The binder, an antibody Fv, covered a largely polar, charged face of CRISPR-associated endoribonuclease Cas2 2, formed mostly by helices and their adjoining loops.

Target sequence: MVRLVITYDIRKDKIRNKLFRLLERYGAWKQYSVFELEINPVHKVELFHSIADLIEDTDRVRIYDLCERCQGKITELGEVSPDKMQVVI

Starting design: VH: DVQLVESGGGLVQPGGSRKLSCSASGFIDKPDLRHWVRQAPEKGLEWVAYIAFYRNYKYYADTVKGRFTISRDDPKNTLFLQMTSLRSEDTAMYYCVRDNDDDDGNVNFFWGQGTTLTVSS VL: DIVMTQATSSVPVTPGESVSISCRSSKSVLSSKGNNDLYWFLQRPGQSPQLLIYRASTRASGVPDRFSGSGSGTAFTLTISRLEAEDVGVYYCMQDYEIPYTFGAGTKLELK

Folding the sequences together gives this model.
Amino acid sequence: MVRLVITYDIRKDKIRNKLFRLLERYGAWKQYSVFELEINPVHKVELFHSIADLIEDTDRVRIYDLCERCQGKITELGEVSPDKMQVVI
Amino acid sequence: DVQLVESGGGLVQPGGSRKLSCSASGFIDKPDLRHWVRQAPEKGLEWVAYIAFYRNYKYYADTVKGRFTISRDDPKNTLFLQMTSLRSEDTAMYYCVRDNDDDDGNVNFFWGQGTTLTVSS
Amino acid sequence: DIVMTQATSSVPVTPGESVSISCRSSKSVLSSKGNNDLYWFLQRPGQSPQLLIYRASTRASGVPDRFSGSGSGTAFTLTISRLEAEDVGVYYCMQDYEIPYTFGAGTKLELK
């Protein structure tokens, strides 16, 4: 299992909505345009293919692997993010 | 059995203001786009505005920028169009529209029945 | 803004025939993933518009297979085979490739 932080900047709102639905199947929304998820290597490959098939050339998705040491060093300021995926209204 | 119902139309004088409402029922809480589309008498369709699912971003046709404001009240499942500085060319049937993809990837558009705004002296 | 042009404003039709409606865009609406951001709507008399076709060629749920869409980039066609009386109304193409979203002026099908 690996822990990922996925950030994105998507031009078209319809594609952003589809990416949101895709990511919520795998992990937790933390704030707009940011998800955190835990995933095995097989599902990671499938997810990356799904993201690549969905986004357009002008879109940006940036993915960070969090090492185990780094997971304990996350700091939140202001309103605390949800532990599990919640619908953003 | 999803439903969109517009209200708030009627007769308004030029330069006046009016707020349209659209109540939604039967919708699943999924990401969508929420639009206003209008149709002048005996004319075609014109997109007016939509509000993004995220980030409260609002987008407008050039013909209404600066005069119209789209907004929503998510707890009440209601979409609004606040119109000011109304002109005779704003006379139209106003439709509330939602578009989304279902879980199978099918695209859906849902239209209300419309509410008529008439801008006349 | 992308201008959507439906050159024909009205077409008299007879039930049972096939008819084609064209739409051209002033700019390509083909995305980098190969999807055409092109829709067809039907507005029957006295009714709200309904979606017929999305992505230029995919039928919306519940739409009969006599409706088919074709074309790519800047030129698109909606074809209705075995036309029925209920198919009369105004057909609009629309693009959502970029903001503002824009519609064609419409093509009216009316019974002869």

HC and LC mark the binder's heavy and light chains, each numbered sequentially. Residues without a chain label belong to the target. All structures and effects described here are computational predictions, untested by experiment. The starting design served as the first lead.

## Trial 1

HC Asp32Asn/LC Tyr39Arg was expected to reduce affinity sharply. The HC Asp32 backbone in CDR-H1 had hydrogen-bonded to Asn17, and LC Tyr39 in CDR-L1 to Lys14. The variant could not be placed reliably, but an arginine beside Lys14 may have been repelled.

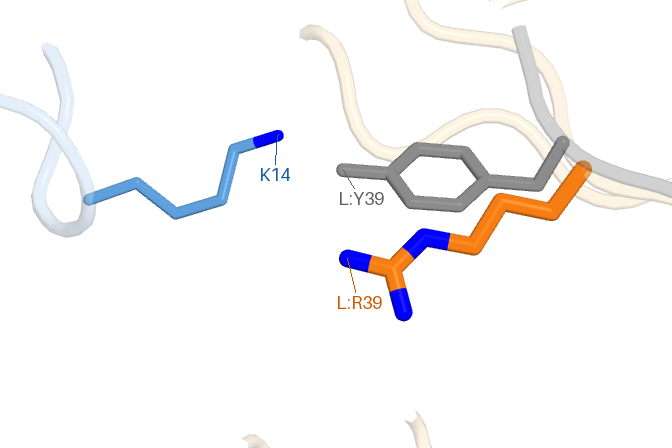
LC Tyr39Arg near Lys14, with the old side chain gray, the new one orange and target residues blue. These views use one predicted model apiece and draw its polar contacts as dashes; the text goes by what most predictions agree on, which may be fewer bonds.

## Trial 2

LC Ser31Gly/Tyr97Lys was expected to reduce affinity. LC Ser31 in CDR-L1 had only grazed Lys12 and Glu56, and LC Tyr97 in CDR-L3 had grazed Lys12. No dependable binding mode emerged. The new lysine may have repelled Lys12, or glycine may have loosened its loop.

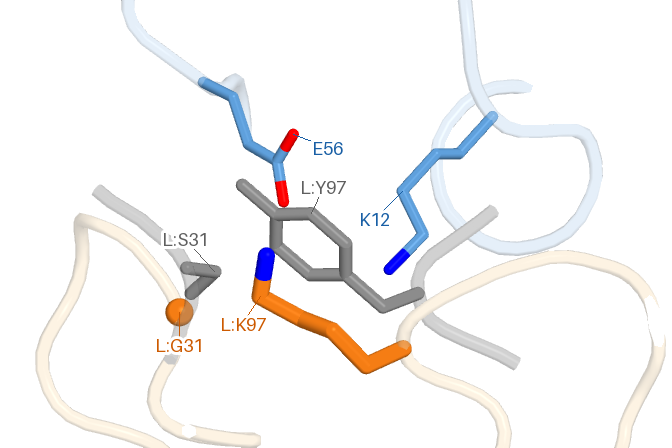
LC Ser31Gly/Tyr97Lys with Lys12 and Glu56.

## Trial 3

A large drop in affinity was expected from HC Tyr50Arg/LC Lys33Asn. HC Tyr50 in CDR-H2 had rested against Asp13 and hydrogen-bonded to it, while LC Lys33 had bonded to the backbone of Ala52 and Ile55. The new pose was uncertain. Asparagine was probably too short to reach that backbone, and arginine, although opposite in charge to Asp13, lacked the tyrosine's shape.

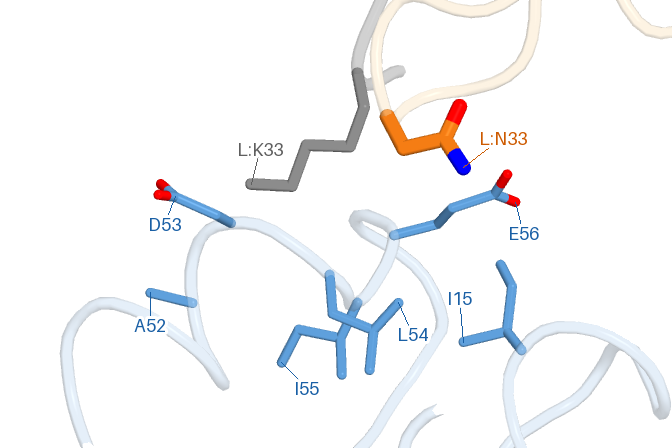
LC Lys33Asn near target residues Ala52 to Glu56, with the variant superimposed on the earlier pose.

## Trial 4

HC Asp32Thr/LC Tyr39Asp was expected to reduce affinity greatly. The residues bonded to Asn17 and Lys14 were again replaced, and the model found no convincing placement. Aspartate complemented Lys14 in charge but may have lacked the reach of tyrosine.

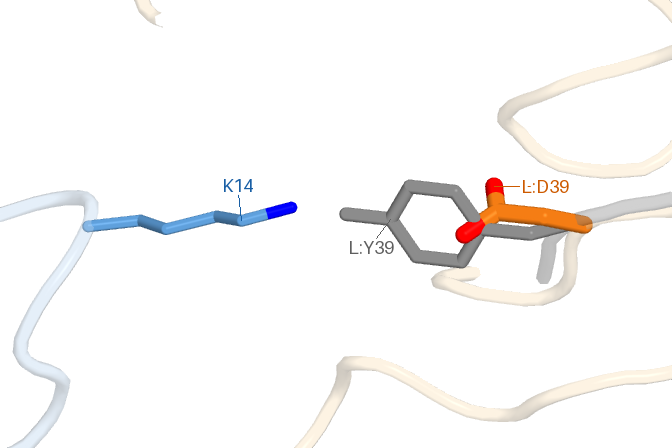
LC Tyr39Asp beside Lys14.

## Trial 5

With LC Ser32Ala/Asp37Gly, affinity was expected to fall. In CDR-L1, LC Ser32 had hydrogen-bonded to the Asp57 backbone, and LC Asp37 had formed a salt bridge with Lys12 despite lying close to Glu56. The pose became unreliable, plausibly because neither replacement had a polar side chain to continue those bonds.

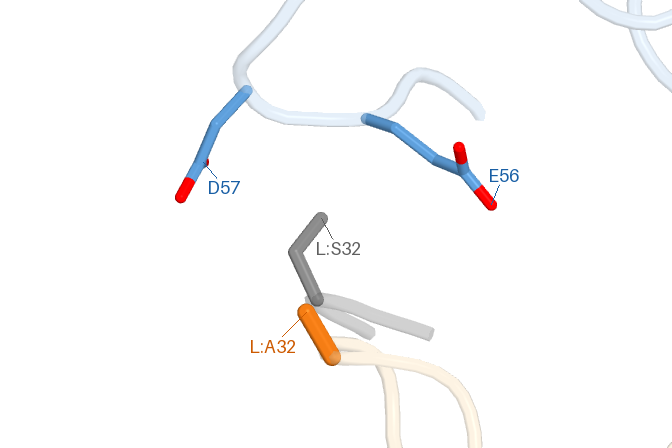
LC Ser32Ala with Glu56 and Asp57.

## Trial 6

HC Phe109Trp/LC Ser32His was expected to reduce affinity. HC Phe109 in CDR-H3 had only brushed Lys14, while LC Ser32 had sat directly against Asp57. Both replacements added bulk and may have crowded the interface, though the variant's placement was too uncertain to tell.

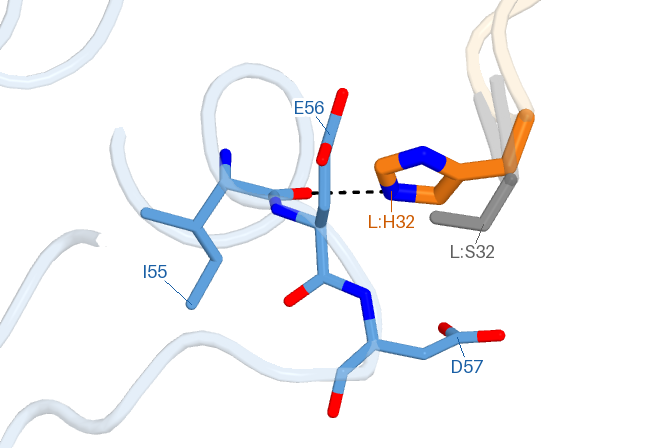
LC Ser32His with Ile55, Glu56 and Asp57.

## Trial 7

For HC Asp102Trp/LC Ser32Tyr, the expected result was a steep loss of affinity. HC Asp102 in CDR-H3 had made only marginal contact with Arg21. No trustworthy pose was obtained. Tryptophan removed a negative charge near a basic helix, and tyrosine may have been too large for the serine's place against Asp57.

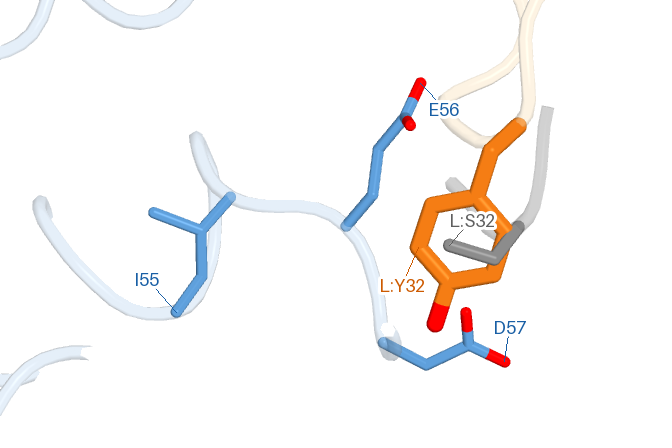
LC Ser32Tyr with Ile55, Glu56 and Asp57.

## Trial 8

HC Leu33Glu/LC Tyr39Asp was expected to lower affinity. HC Leu33 in CDR-H1 had lain against Lys14, the hydrogen-bond partner of LC Tyr39, and the variant had no well-defined pose. Lys14 was already paired with HC Asp99 and LC Asp96, so further acids may have repelled these while removing nonpolar cover from the lysine.

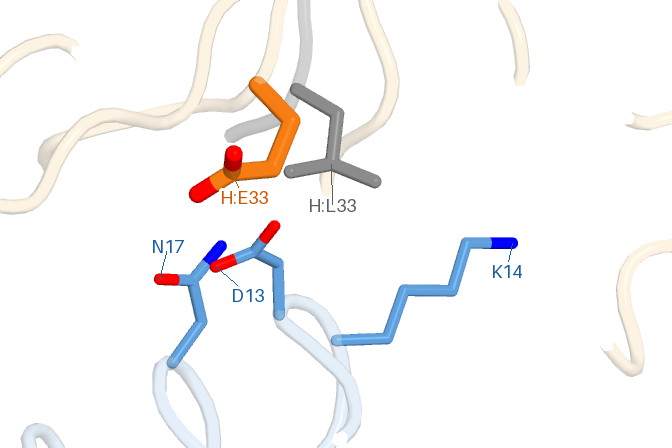
HC Leu33Glu near Asp13, Lys14 and Asn17, with the variant superimposed on the earlier pose.

## Trial 9

HC Pro31Phe/Tyr57Arg was expected to enhance affinity and became the current lead. HC Pro31 in CDR-H1 had touched Asn17 and Arg21. Phenylalanine kept those contacts, reached Phe20 and hydrogen-bonded to Asn17 through its backbone. In CDR-H2, HC Phe53 took over from HC Tyr54 against Phe20, while HC Tyr54 engaged Tyr32 and Ser33.

HC Tyr57 had made no lasting contact, and its replacement sat near the like-charged Arg16. The aromatic packing therefore seemed the likelier source of the gain, although the mutations were not tested separately.

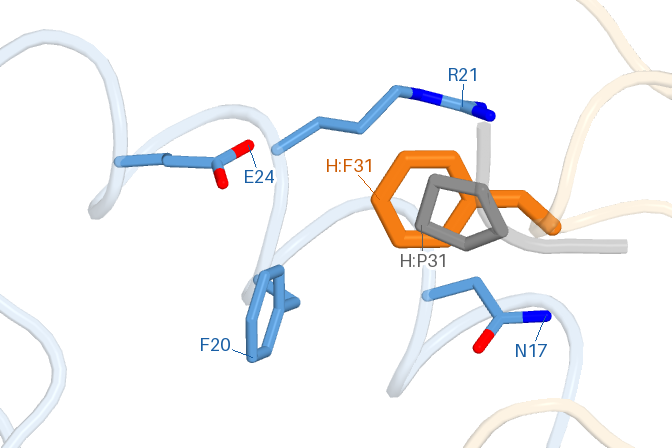
HC Pro31Phe with Asn17, Phe20, Arg21 and Glu24.

## Trial 10

Relative to the new lead, HC Lys30Gln/Phe31Tyr was expected to reduce affinity. HC Lys30 had formed a salt bridge with Glu24, which glutamine scarcely reached. HC Tyr31 kept the ring contacts and gained a hydrogen bond to Glu24, but lost the backbone bond to Asn17. The new bond apparently did not make up for these losses.

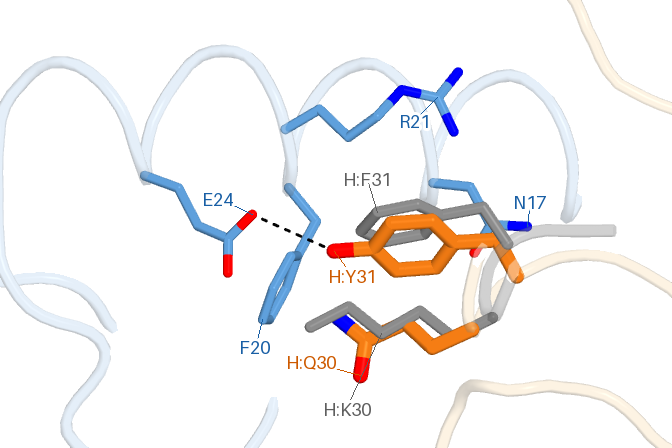
HC Lys30Gln/Phe31Tyr with Asn17, Phe20, Arg21 and Glu24.

## Trial 11

HC Lys30Arg/Arg55Glu was expected to enhance affinity, and it replaced the current lead. HC Arg30 preserved the salt bridge to Glu24, and HC Glu55 in CDR-H2 lay against Tyr32 as the arginine had. HC Tyr54 regained Phe20 and shifted its hydrogen bond to the Ser33 backbone, HC Arg57 settled against Arg16, and HC Asp101 lost a backbone bond to Arg21.

The mutated residues' own contacts did not explain the gain. Making CDR-H2 less positive near Arg16 may have helped.

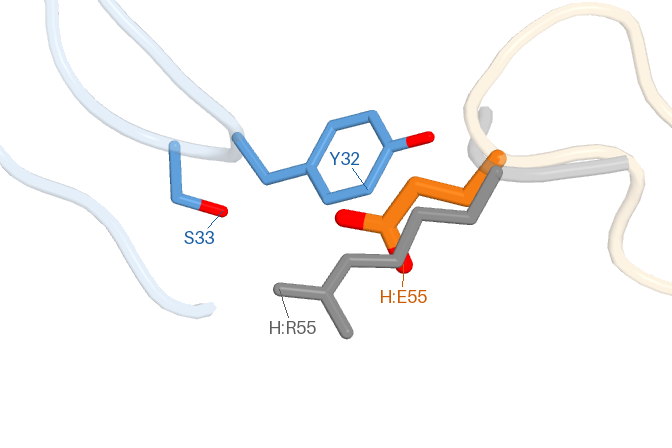
HC Arg55Glu with Tyr32 and Ser33.

## Trial 12

A severe reduction in affinity was expected for HC Phe31Tyr/Glu55Arg. HC Tyr31 again hydrogen-bonded to Glu24, this time keeping its backbone bond to Asn17 but no longer packing against that residue. HC Arg55 still touched Tyr32, while contacts were lost between HC Tyr54 and Phe20, HC Arg57 and Arg16, and HC Asp103 and Arg21. The result was consistent with a preference for acid at HC 55, though the tyrosine may have shared the blame.

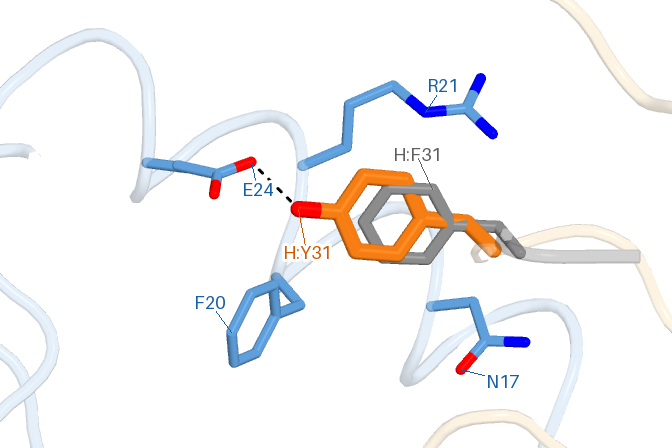
HC Phe31Tyr with Asn17, Phe20, Arg21 and Glu24.

## Trial 13

HC Tyr54Asp/LC Tyr97Glu was expected to enhance affinity and was carried forward as the current lead. HC Tyr54 had contacted Arg16, Phe20, Tyr32 and the Ser33 backbone. Aspartate stayed against Phe20, hydrogen-bonded to Tyr8 and formed a salt bridge with Arg16, as HC Glu55 now did too.

LC Tyr97 had only skimmed Arg11 and Lys12. Glutamate formed salt bridges with both and a backbone bond to Arg11, despite the nearby Glu56. Each mutation supplied an acid to basic target residues, so either or both could have driven the gain.

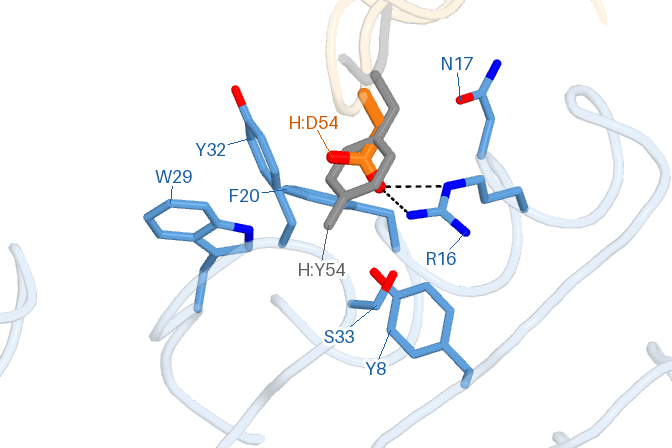
HC Tyr54Asp with Tyr8, Arg16, Phe20, Tyr32 and Ser33.

## Trial 14

HC Asp29Gln/Asp101Gly was expected to reduce affinity substantially. HC Asp29 in CDR-H1 had formed a salt bridge with Arg21, and HC Asp101 in CDR-H3 with Lys18. Glutamine merely leaned on Arg21, and glycine hardly met the target. The binder shifted, bringing HC Asp32 to Arg21 but separating HC Arg30 from Glu24 and HC Phe31 from Asn17. The two acids had probably helped position it along the helix.

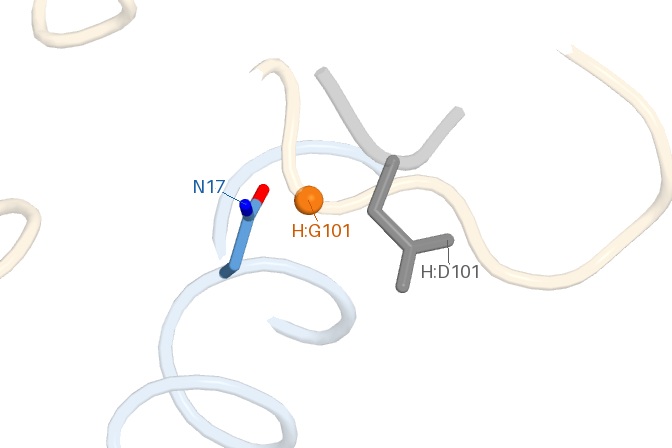
HC Asp101Gly near Asn17, with the previous binder superimposed on the new pose.

## Trial 15

Affinity was expected to decline with LC Ser32Asp/Tyr101Glu. LC Asp32 retained the serine's hydrogen bond to the Asp57 backbone but put a negative charge beside Glu56 and Asp57, a likely source of repulsion. LC Tyr101 in CDR-L3 had lightly touched Lys14, and glutamate found no steady partner. HC Asp102 also lost a backbone bond to Lys18.

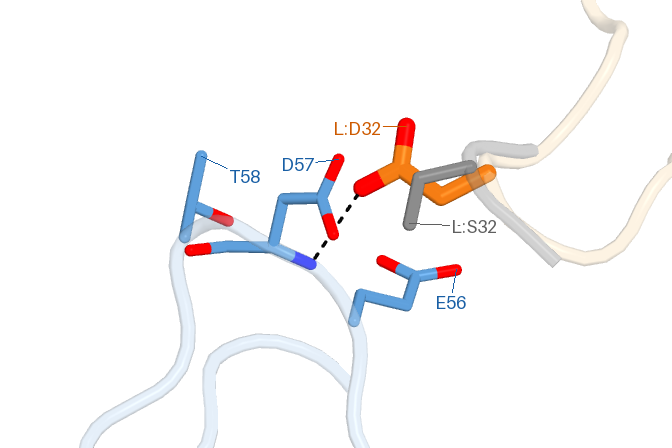
LC Ser32Asp with Glu56, Asp57 and Thr58.

## Trial 16

LC Tyr39Lys/Asp96Asn was expected to reduce affinity drastically. LC Lys39 lost the tyrosine's hydrogen bond to Lys14, and LC Asn96 in CDR-L3 offered only a backbone bond in place of the aspartate's salt bridge. The binder moved, parting HC Asp29 from Arg21 and HC Phe31 from Asn17. The site around Lys14 therefore appeared to steady the wider interface.

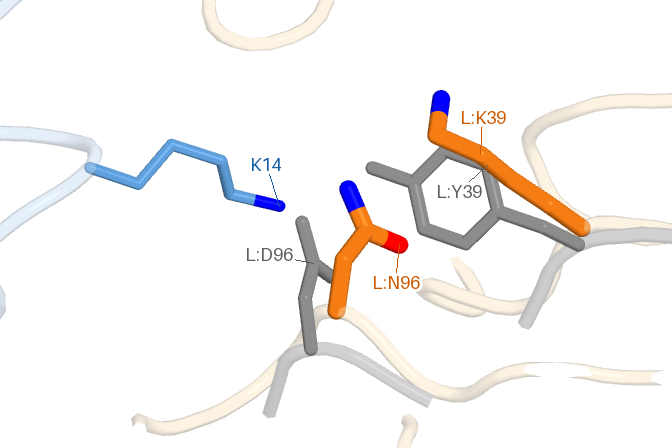
LC Tyr39Lys/Asp96Asn near Lys14, with the previous binder superimposed on the new pose.

## Trial 17

HC Asp29Trp/Phe53Leu was expected to bring a major loss of affinity. Tryptophan gave up the salt bridge to Arg21 and made no lasting contact in return. Leucine touched Asn17 instead of Phe20, and HC Asp102 lost its bond to Lys18. The missing charge pair and the missing ring contact could both have contributed.

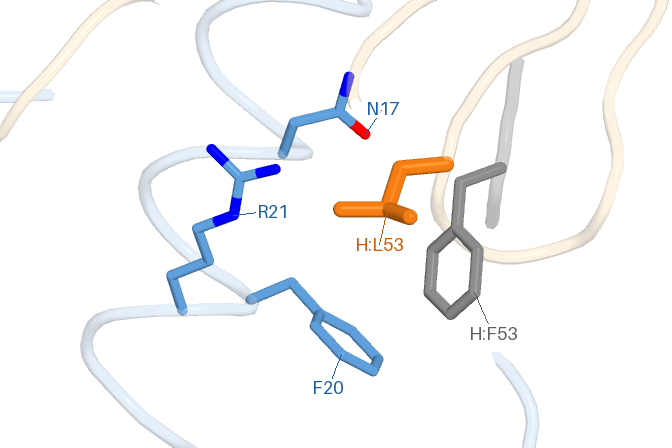
HC Phe53Leu with Asn17, Phe20 and Arg21.

## Trial 18

HC Asp102Tyr/LC Ser32Lys was expected to reduce affinity strongly. HC Tyr102 lay against Arg21 and lost the backbone bond to Lys18. LC Lys32 traded the serine's bond to the Asp57 backbone for a salt bridge with that residue, while LC Lys33 lost contact with Asp53. The new charge pair apparently did not compensate for the lost bonds or the removal of an acid from CDR-H3.

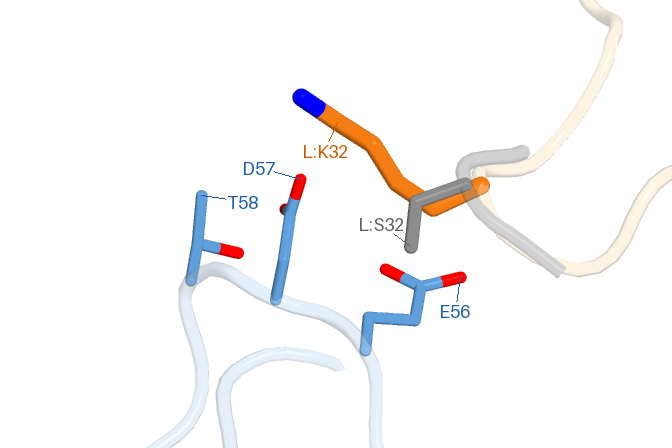
LC Ser32Lys with Glu56, Asp57 and Thr58.

## The final design and the target's preferences

The best design was the lead from trial 13, carrying HC Lys30Arg/Pro31Phe/Tyr54Asp/Arg55Glu/Tyr57Arg and LC Tyr97Glu. Its interface was modelled with confidence, and its affinity was expected to be far higher than that of the starting design.

Final design: VH: DVQLVESGGGLVQPGGSRKLSCSASGFIDRFDLRHWVRQAPEKGLEWVAYIAFDENRKYYADTVKGRFTISRDDPKNTLFLQMTSLRSEDTAMYYCVRDNDDDDGNVNFFWGQGTTLTVSS VL: DIVMTQATSSVPVTPGESVSISCRSSKSVLSSKGNNDLYWFLQRPGQSPQLLIYRASTRASGVPDRFSGSGSGTAFTLTISRLEAEDVGVYYCMQDEEIPYTFGAGTKLELK

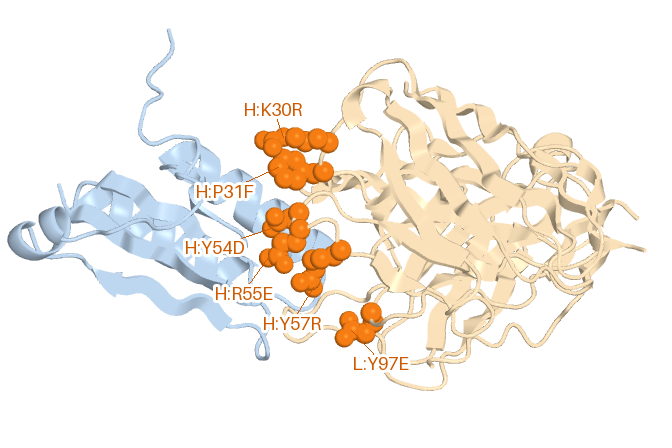
The final complex, with the target pale blue, the binder pale orange and side chains that differ from the start as orange spheres.

Because every trial changed two residues, preferences at single positions remained inferences. The predictions chiefly favored acids facing the target's basic residues: LC Glu97 and LC Asp37 at the Arg11–Lys12 loop, HC Asp54 and HC Glu55 at Arg16, and HC Asp29 with HC Asp101 to Asp103 along Lys18, Arg21 and Arg25. Lys14 suited a mixed site, with charge from HC Asp99 and LC Asp96, nonpolar cover from HC Leu33 and a neutral hydrogen bond from LC Tyr39.

Around Phe20, the predictions favored phenylalanine at HC 31 and HC 53, with a basic residue at HC 30 for Glu24. Asp13 was held by HC Tyr50, HC Arg57 and HC Tyr59. The backbone from Ala52 to Asp57 was best served by the long LC Lys33 and the small, polar LC Ser32.

They disfavored variants with either charge at LC 39, tyrosine at HC 31, an aromatic residue at HC 102, any tested replacement of LC Ser32, or the loss of acids facing Lys14, Lys18 and Arg21.